A binder for this bacterial DinB family protein has to cover a largely helical surface of mixed chemistry. Aromatic and aliphatic side chains offer area to bury, but they lie among polar groups and charged loops that are costly to cut off from water unless they find new partners. Every structure and change in binding described here is a computer prediction, and none is measured.

Target sequence: MSKEWIVKAMDMAFQEGKGLWADSLVDVIKDLTSEQAKWKPEGKDINSIWEIVNHIISGKKFILSALEGKKPTYQEEKGEGVSWEDTVKQLKDTHEKIMSLLKEKSINLDDKIPEEDSTWGEMLFGVLAHDCYHLGQIVILRGLQGIE

Starting binder, a 94-residue minibinder: SYRRIRRALFRIAERIAERAADSGDPDLAARIFRRIAQLAGTVNYYEQLDDGEEGERRVQSLVTEFLEDIKEELKESDDLPEVLEAAKEELESL

Structure prediction before any mutation:
Amino acid sequence: MSKEWIVKAMDMAFQEGKGLWADSLVDVIKDLTSEQAKWKPEGKDINSIWEIVNHIISGKKFILSALEGKKPTYQEEKGEGVSWEDTVKQLKDTHEKIMSLLKEKSINLDDKIPEEDSTWGEMLFGVLAHDCYHLGQIVILRGLQGIE
Amino acid sequence: SYRRIRRALFRIAERIAERAADSGDPDLAARIFRRIAQLAGTVNYYEQLDDGEEGERRVQSLVTEFLEDIKEELKESDDLPEVLEAAKEELESL
């Protein structure tokens, strides 16, 4: 399996648009208001779209640190004091940094990530799966609010 | 029940990922992988909503619809019928 294929798949799941069977991550958040993003079903202890997006950012920041050669420490993004518009920008910016580093670096997918139990290949598939998994949750939250 | 369905979906996604680079249609493999991962997240969300039998019926319908959709997409693929058989096998074990 080539790095080019997995990198293409990761970006298609994030930025993919018109003409596809399934929406991309950006497609399901790009036109939401901050009110729609913070909305939660009444009486339920479940994450809003905004909280899910912050969680996605947390995972992407972990991978970004690993790609930068740092010792990554996972820390859940809380987003305090950050607008919805800036949250979406942060998500996009973090994803673009990851894509740029993956294109620049000579990464062997079978190599272990330093100080981690997983290979680069396992990690990159994990990122793809993580984005798609949470996309499925976001779609339900959109539906519960009557958005499209 | 929800957990069993999610675990089955993750196993199917893993098998698709293993075959994606060697398939005759790697873009189709990527699309099916994404749909499975997305369905697993949707199932997890219905579990969190905890709507009882209604939520379980909805999830069953979504899984059935998914299987029909990938069956239709795989009709013209030479390389992915094995993935469909793996999917049926995992879901029948539920």
């Amino acid at each position: 399996m080539s790095k080019e294929w997995i990198v293409k798949a990761m970006d298609m799941a994030f930025q993919e648009g018109k003409g596809l069977w399934a929406d991309s991550l950006v497609d399901v958040i790009k036109d939401l208001t901050s009110e729609q993003a913070k909305w939660k079903p009444e009486g339920k202890d479940i994450n809003s779209i905004w909280e899910i997006v912050n969680h996605i950012i947390s995972g992407k920041k972990f991978i970004l640190s690993a790609l930068e050669g740092k010792k990554p420490t996972y820390q859940e993004e809380k987003g305090e004091g950050v607008s919805w518009e800036d949250t979406v920008k942060q998500l996009k910016d973090t994803h673009e940094k990851i894509m740029s580093l993956l294109k620049e670096k000579s990464i062997n997918l079978d190599d272990k990530i330093p100080e981690e139990d997983s290979t680069w290949g396992e990690m990159l598939f994990g990122v793809l799966a993580h984005d798609c998994y949470h996309l499925g949750q976001i779609v339900i939250l959109r539906g519960l609010q009557g958005i499209e | 029940s929800y957990r069993r369905i999610r675990r089955a979906l993750f196993r199917i996604a893993e098998r698709i990922a293993e075959r994606a680079a060697d398939s005759g249609d790697p873009d189709l493999a990527a699309r099916i992988f994404r749909r499975i991962a997305q369905l697993a997240g949707t199932v997890n969300y219905y579990e969190q909503l905890d709507d009882g039998e209604e939520g379980e019926r909805r999830v069953q319908s979504l899984v059935t619809e998914f299987l029909e959709d990938i069956k239709e997409e795989l009709k013209e693929s030479d390389d992915l019928p094995e993935v469909l058989e793996a999917a049926k096998e995992e879901l029948e074990s539920l």

The binder meets the target mainly through helix 2, with help from helix 1. Each variant is compared with the baseline, the best design up to that point.

The first variant swaps R to K at position 6, G to I at 41 and Y to W at 46, and the predicted loss is large. No reliable pose emerges. Binder G41 lies near target Y133, G136 and Q137, where a branched side chain may not fit, though the other swaps could also contribute.

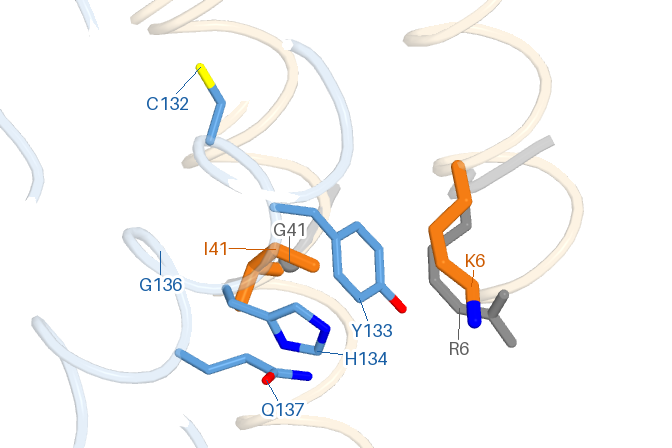
The swaps G to I at 41 and R to K at 6, laid onto the earlier pose near target Y133, G136 and Q137, with old side chains gray, new ones orange and target residues blue. Throughout, dashed lines are the polar contacts of just the one model drawn; a bond that most other predictions lack is treated as absent in the text.

With Q to F at position 38, A to R at 40 and T to D at 42, the modelled interaction gets much weaker and the pose is uncertain. In the baseline, these positions touch target L135, Y133 and I140, respectively, and binder T42 hydrogen-bonds to the backbone of target G136. Introducing charges into this closely packed stretch may be costly.

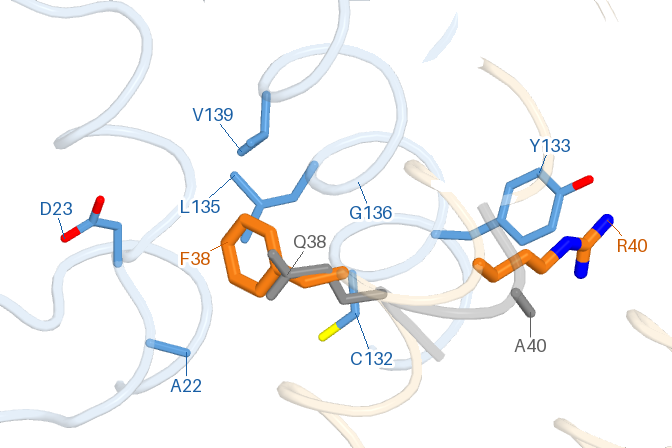
Q to F at 38 and A to R at 40, laid onto the earlier pose near target C132, Y133 and L135.

Swapping F to W at position 33 and T to Y at 42 gives a predicted loss, with no dependable pose. Binder F33 normally rests against target F125, L128 and A129. Both replacements are larger, so crowding is plausible at either site.

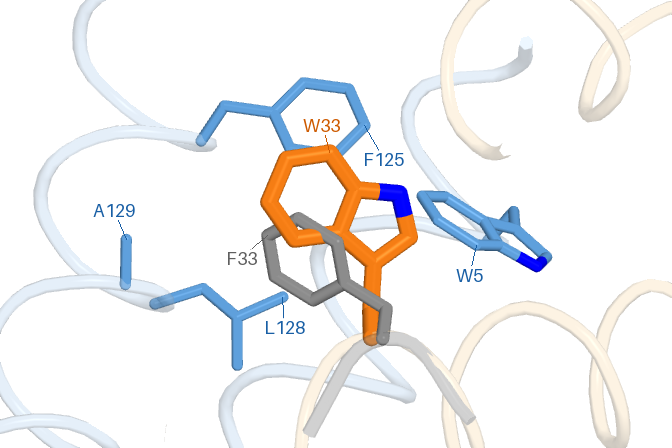
F to W at 33, with target W5, F125, L128 and A129.

G to K at position 41, paired with Q to N at 48, makes the modelled interaction far weaker. The binder cannot be placed with confidence. Shortening binder Q48 could loosen its contact with target I46, while lysine, like isoleucine before it, demands room that glycine does not need.

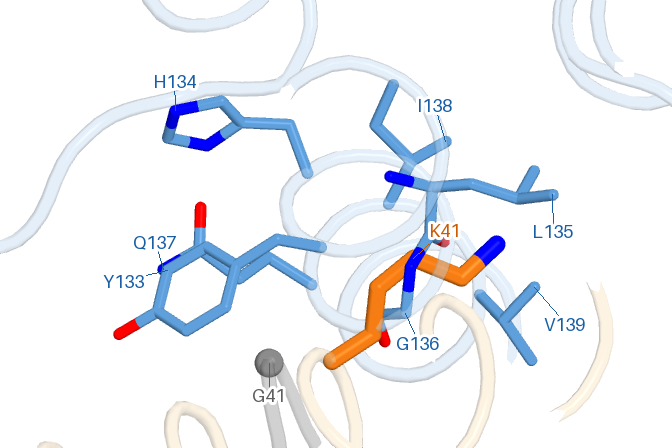
G to K at 41, laid onto the earlier pose near target Y133, G136 and Q137.

On its own, F to W at position 10 leaves predicted binding essentially unchanged. The larger ring keeps the contact with target Y133 and reaches A129, while binder R31 picks up target L20. The added contacts bring no evident benefit, and the swap is not kept.

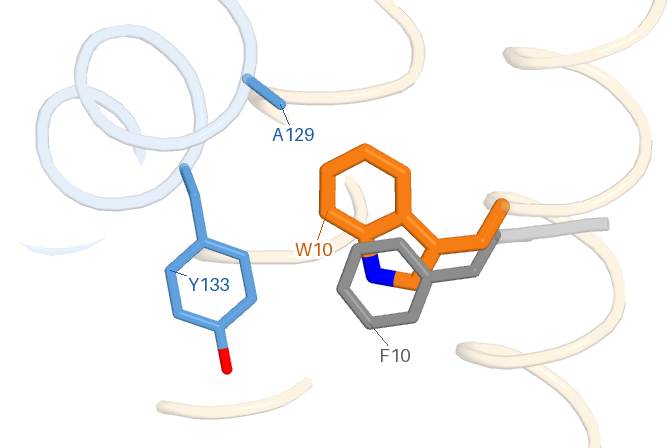
F to W at 10, with target A129 and Y133.

A variant with F to Y at position 10 and F to L at 33 shows a predicted loss and lacks a trustworthy pose. Since position 10 tolerates tryptophan, suspicion falls more on leucine, which may cover target F125, L128 and A129 less well than a ring does. The effect of tyrosine's hydroxyl cannot be excluded.

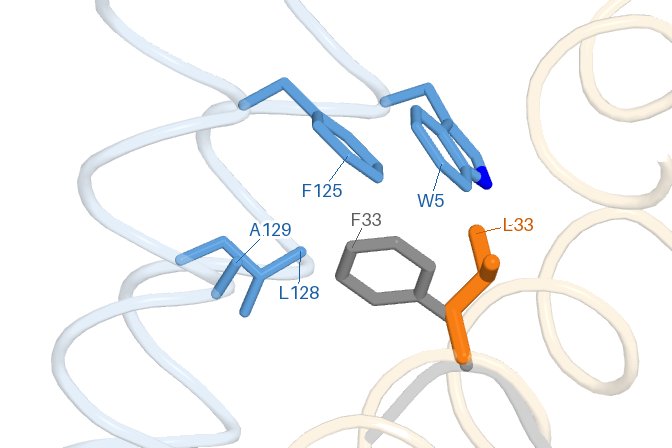
F to L at 33, with target W5, F125, L128 and A129.

When R to N at position 6 accompanies F to R at 33, the modelled interaction weakens sharply. The pose is unresolved, but in the baseline binder R6 only grazes target Y133, whereas F33 occupies a nonpolar patch. A charge on that patch is the likelier liability.

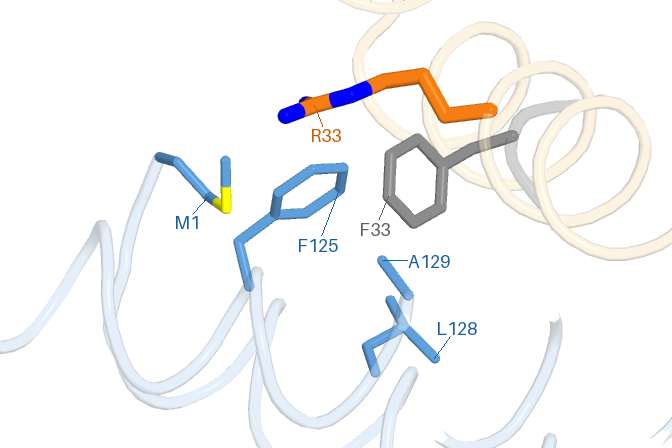
F to R at 33, with target F125, L128 and A129.

Combining A to Y at position 17, F to M at 33 and Q to S at 38 produces a large predicted loss, again without a firm pose. Tyrosine may crowd target F125, which binder A17 already touches. Methionine gives up the flat ring beside that same residue, and serine may fall short of target L135.

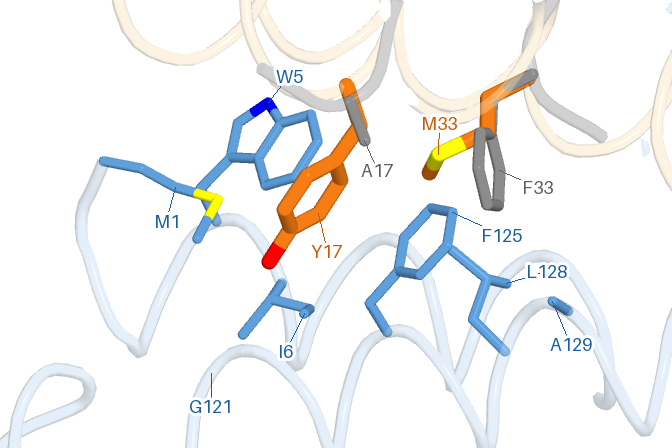
A to Y at 17 and F to M at 33, with target W5, F125, L128 and A129.

The swaps R to L at position 6, A to K at 30 and R to N at 34 weaken the modelled interaction and leave its geometry in doubt. Binder A30 fits against target W5 and A9, where lysine may be too long. Asparagine might also lose the packing of binder R34 against target A13 and C132.

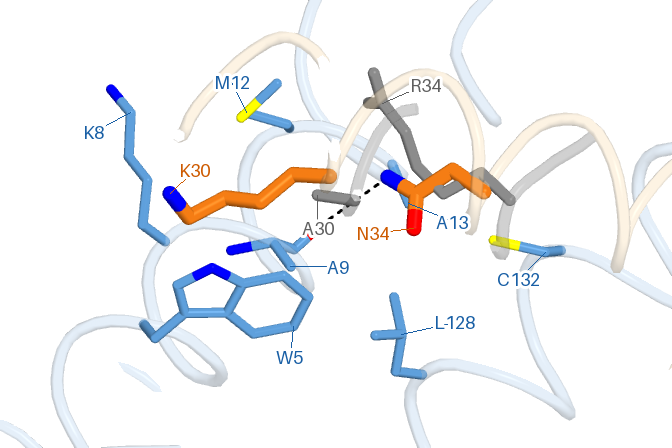
R to N at 34 and A to K at 30, with target W5, A9, M12, A13 and C132.

A single swap, A to L at position 21, brings a predicted loss. Binder A21 makes only glancing contact with target M1, and the variant has no reliable pose, so the contacts do not explain the result.

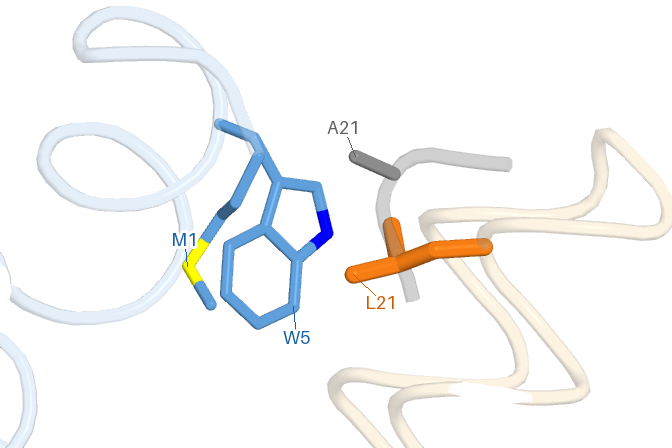
A to L at 21, with target M1 and W5.

For F to L at position 10, F to P at 33 and D to T at 51, the predicted loss is large and no credible pose is found. Proline removes the ring beside target F125 and probably distorts helix 2. The other swaps alter the contact with target Y133 and remove a negative charge near target K44.

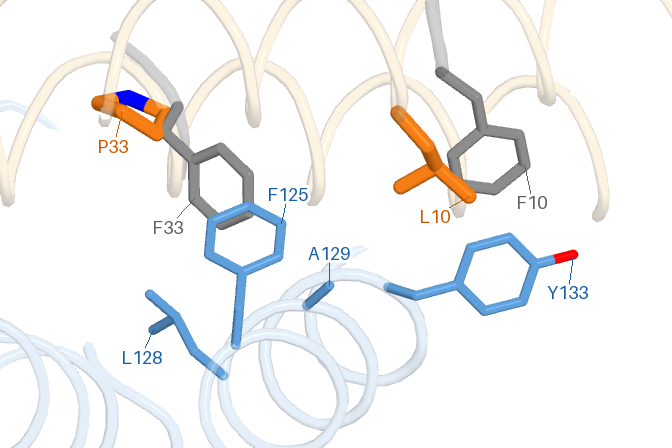
F to P at 33 and F to L at 10, with target F125, L128, A129 and Y133.

Swapping R to E at position 6 makes the modelled interaction stronger. Where arginine brushed target Y133, glutamate packs against it and forms a hydrogen bond, plausibly because a carboxylate is a good acceptor for the tyrosine hydroxyl. Binder E14 also gains contact with target F125. This variant becomes the baseline.

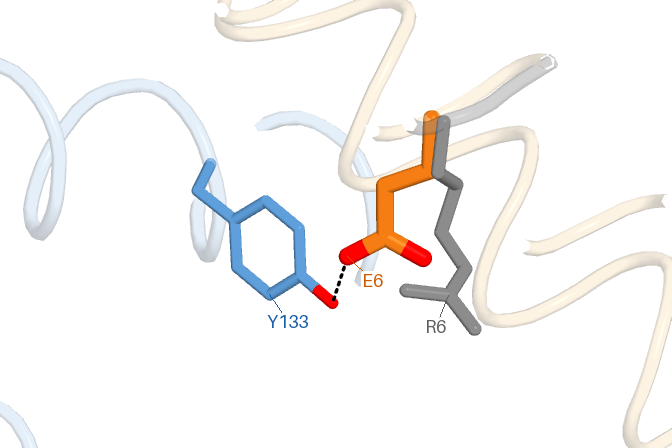
R to E at 6, with target Y133.

Together, A to S at position 20, R to A at 31 and R to I at 34 yield a predicted gain. Serine keeps the contact with target W5, and alanine settles against target L20, which arginine hardly reached. Isoleucine gives up the hydrogen bonds that binder R34 makes in this baseline to the backbone of target A22 and D23, but adds target M12 to its packing against A13 and C132. Binder I32 and L49 also gain contact with target W21 and I46, respectively.

Compact nonpolar groups may suit this hydrophobic area better than arginines, although no swap can be credited individually. All three are carried forward.

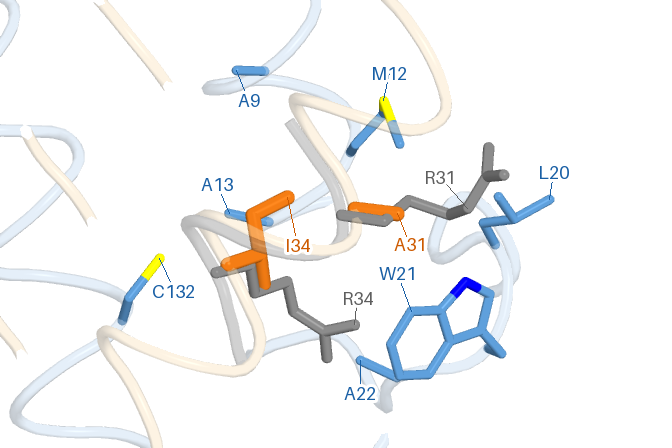
R to I at 34 and R to A at 31, with target M12, A13, L20, W21 and C132.

I to V at position 70, in helix 3, makes no appreciable difference to the modelled interaction. Either side chain touches target W21, suggesting that the extra carbon matters little, and binder L49 gains a contact with target K44. The baseline retains isoleucine.

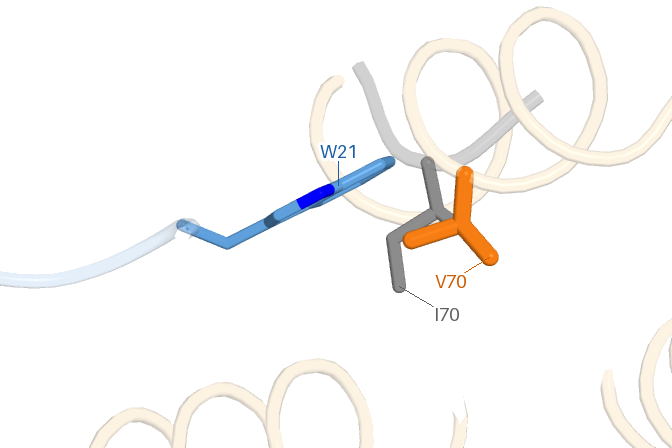
I to V at 70, with target W21.

With Y to L at position 45, the modelled interaction strengthens. Leucine still touches target Q137, I140 and L141, but lacks tyrosine's contacts with target I46 and I52 and its hydrogen bond to the backbone of target N47. A smaller aliphatic group may seat more easily here, though the contacts alone do not account for the gain. The swap joins the baseline.

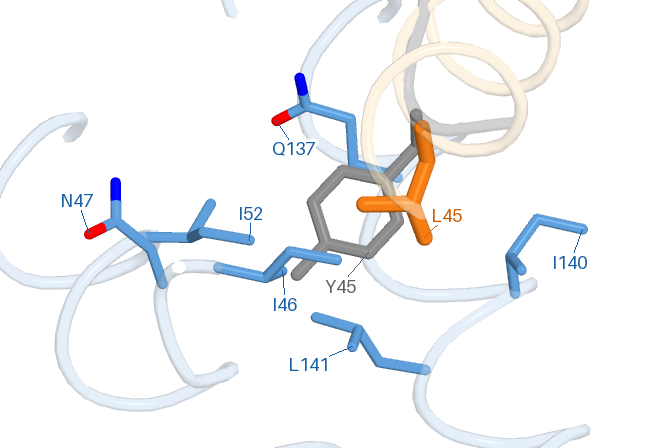
Y to L at 45, with target I46, N47, I52, Q137, I140 and L141.

D to E at position 27 leaves predicted binding about level. Aspartate's salt bridge to target K8 gives way to packing of the longer side chain against K8 and M12, apparently an even trade. The baseline is unchanged.

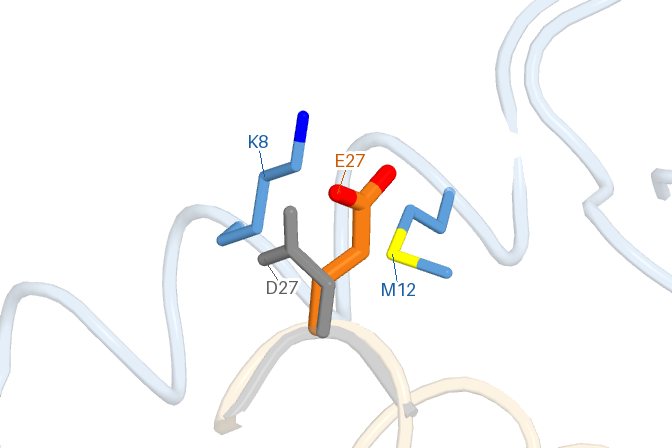
D to E at 27, with target K8 and M12.

Pairing F to M at position 10 with D to E at 27 results in a predicted gain. Glutamate again lies against target K8 and M12, while methionine only skims target A129 and Y133, a lighter contact than phenylalanine made with Y133. Because the swap at 27 was neutral alone, the gain points to methionine or to the combination, for reasons the contacts do not reveal. Both swaps are kept.

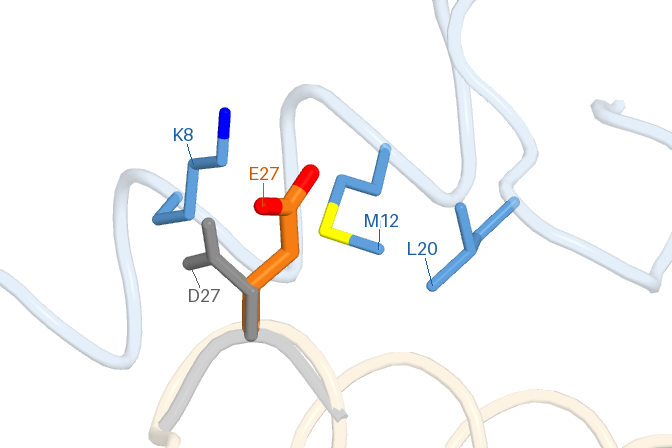
D to E at 27, with target K8, M12 and L20.

After Q to A at position 48, the modelled interaction is weaker. Alanine still touches target I46, and binder L45 now does too, but the salt bridge between binder D51 and target K44 disappears. Glutamine may help keep this end of the binder aligned with the target loop, and it stays in place.

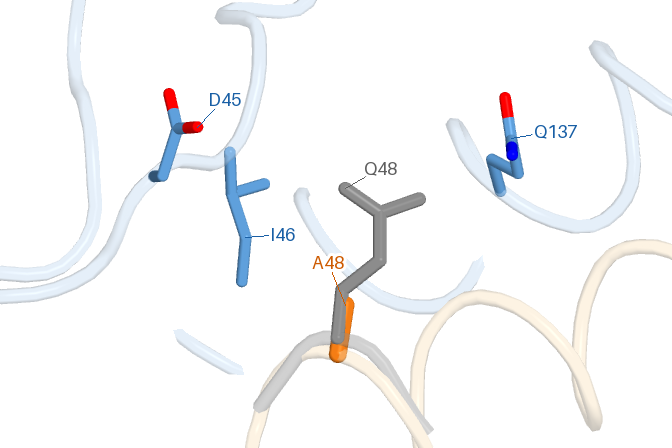
Q to A at 48, with target D45, I46 and Q137.

The best design overall carries E6, M10, S20, E27, A31, I34 and L45. It has a confidently modelled interface and a large predicted gain over the start.

Final binder: SYRRIERALMRIAERIAERSADSGDPELAAAIFIRIAQLAGTVNLYEQLDDGEEGERRVQSLVTEFLEDIKEELKESDDLPEVLEAAKEELESL

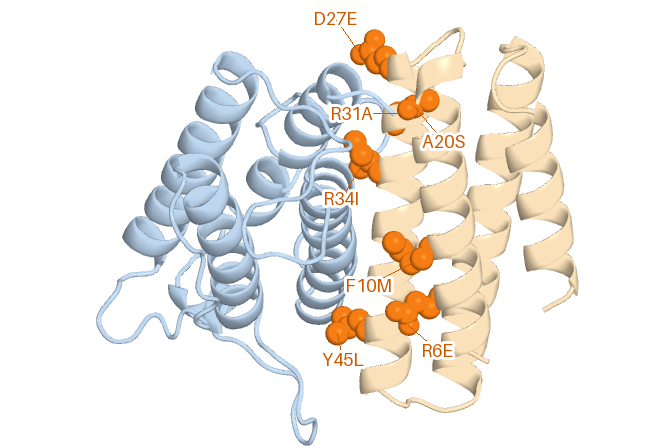
The whole final complex, with the target pale blue, the binder pale orange and side chains that differ from the start as orange spheres.

The predictions favor a binder whose helix 2 presents a largely nonpolar face. Binder F33 covers target W5, F125, L128 and A129; every variant replacing it shows a predicted loss, though always alongside other swaps. Nearby, the favored design has small residues at positions 30 and 31, isoleucine at 34 against target M12, A13 and C132, and leucine at 45 against target I140 and L141.

Polar groups appear most useful where they have defined partners: binder E6 and N44 with target Y133, binder Q38 and T42 with the target backbone, and binder D51 with target K44. Glutamine is preferred to alanine at position 48, while position 10 does not need a ring. The predictions argue against leucine at 21 and, less directly, against bulk or charge at 17, 30 and 40 to 42, or a charge or proline at 33.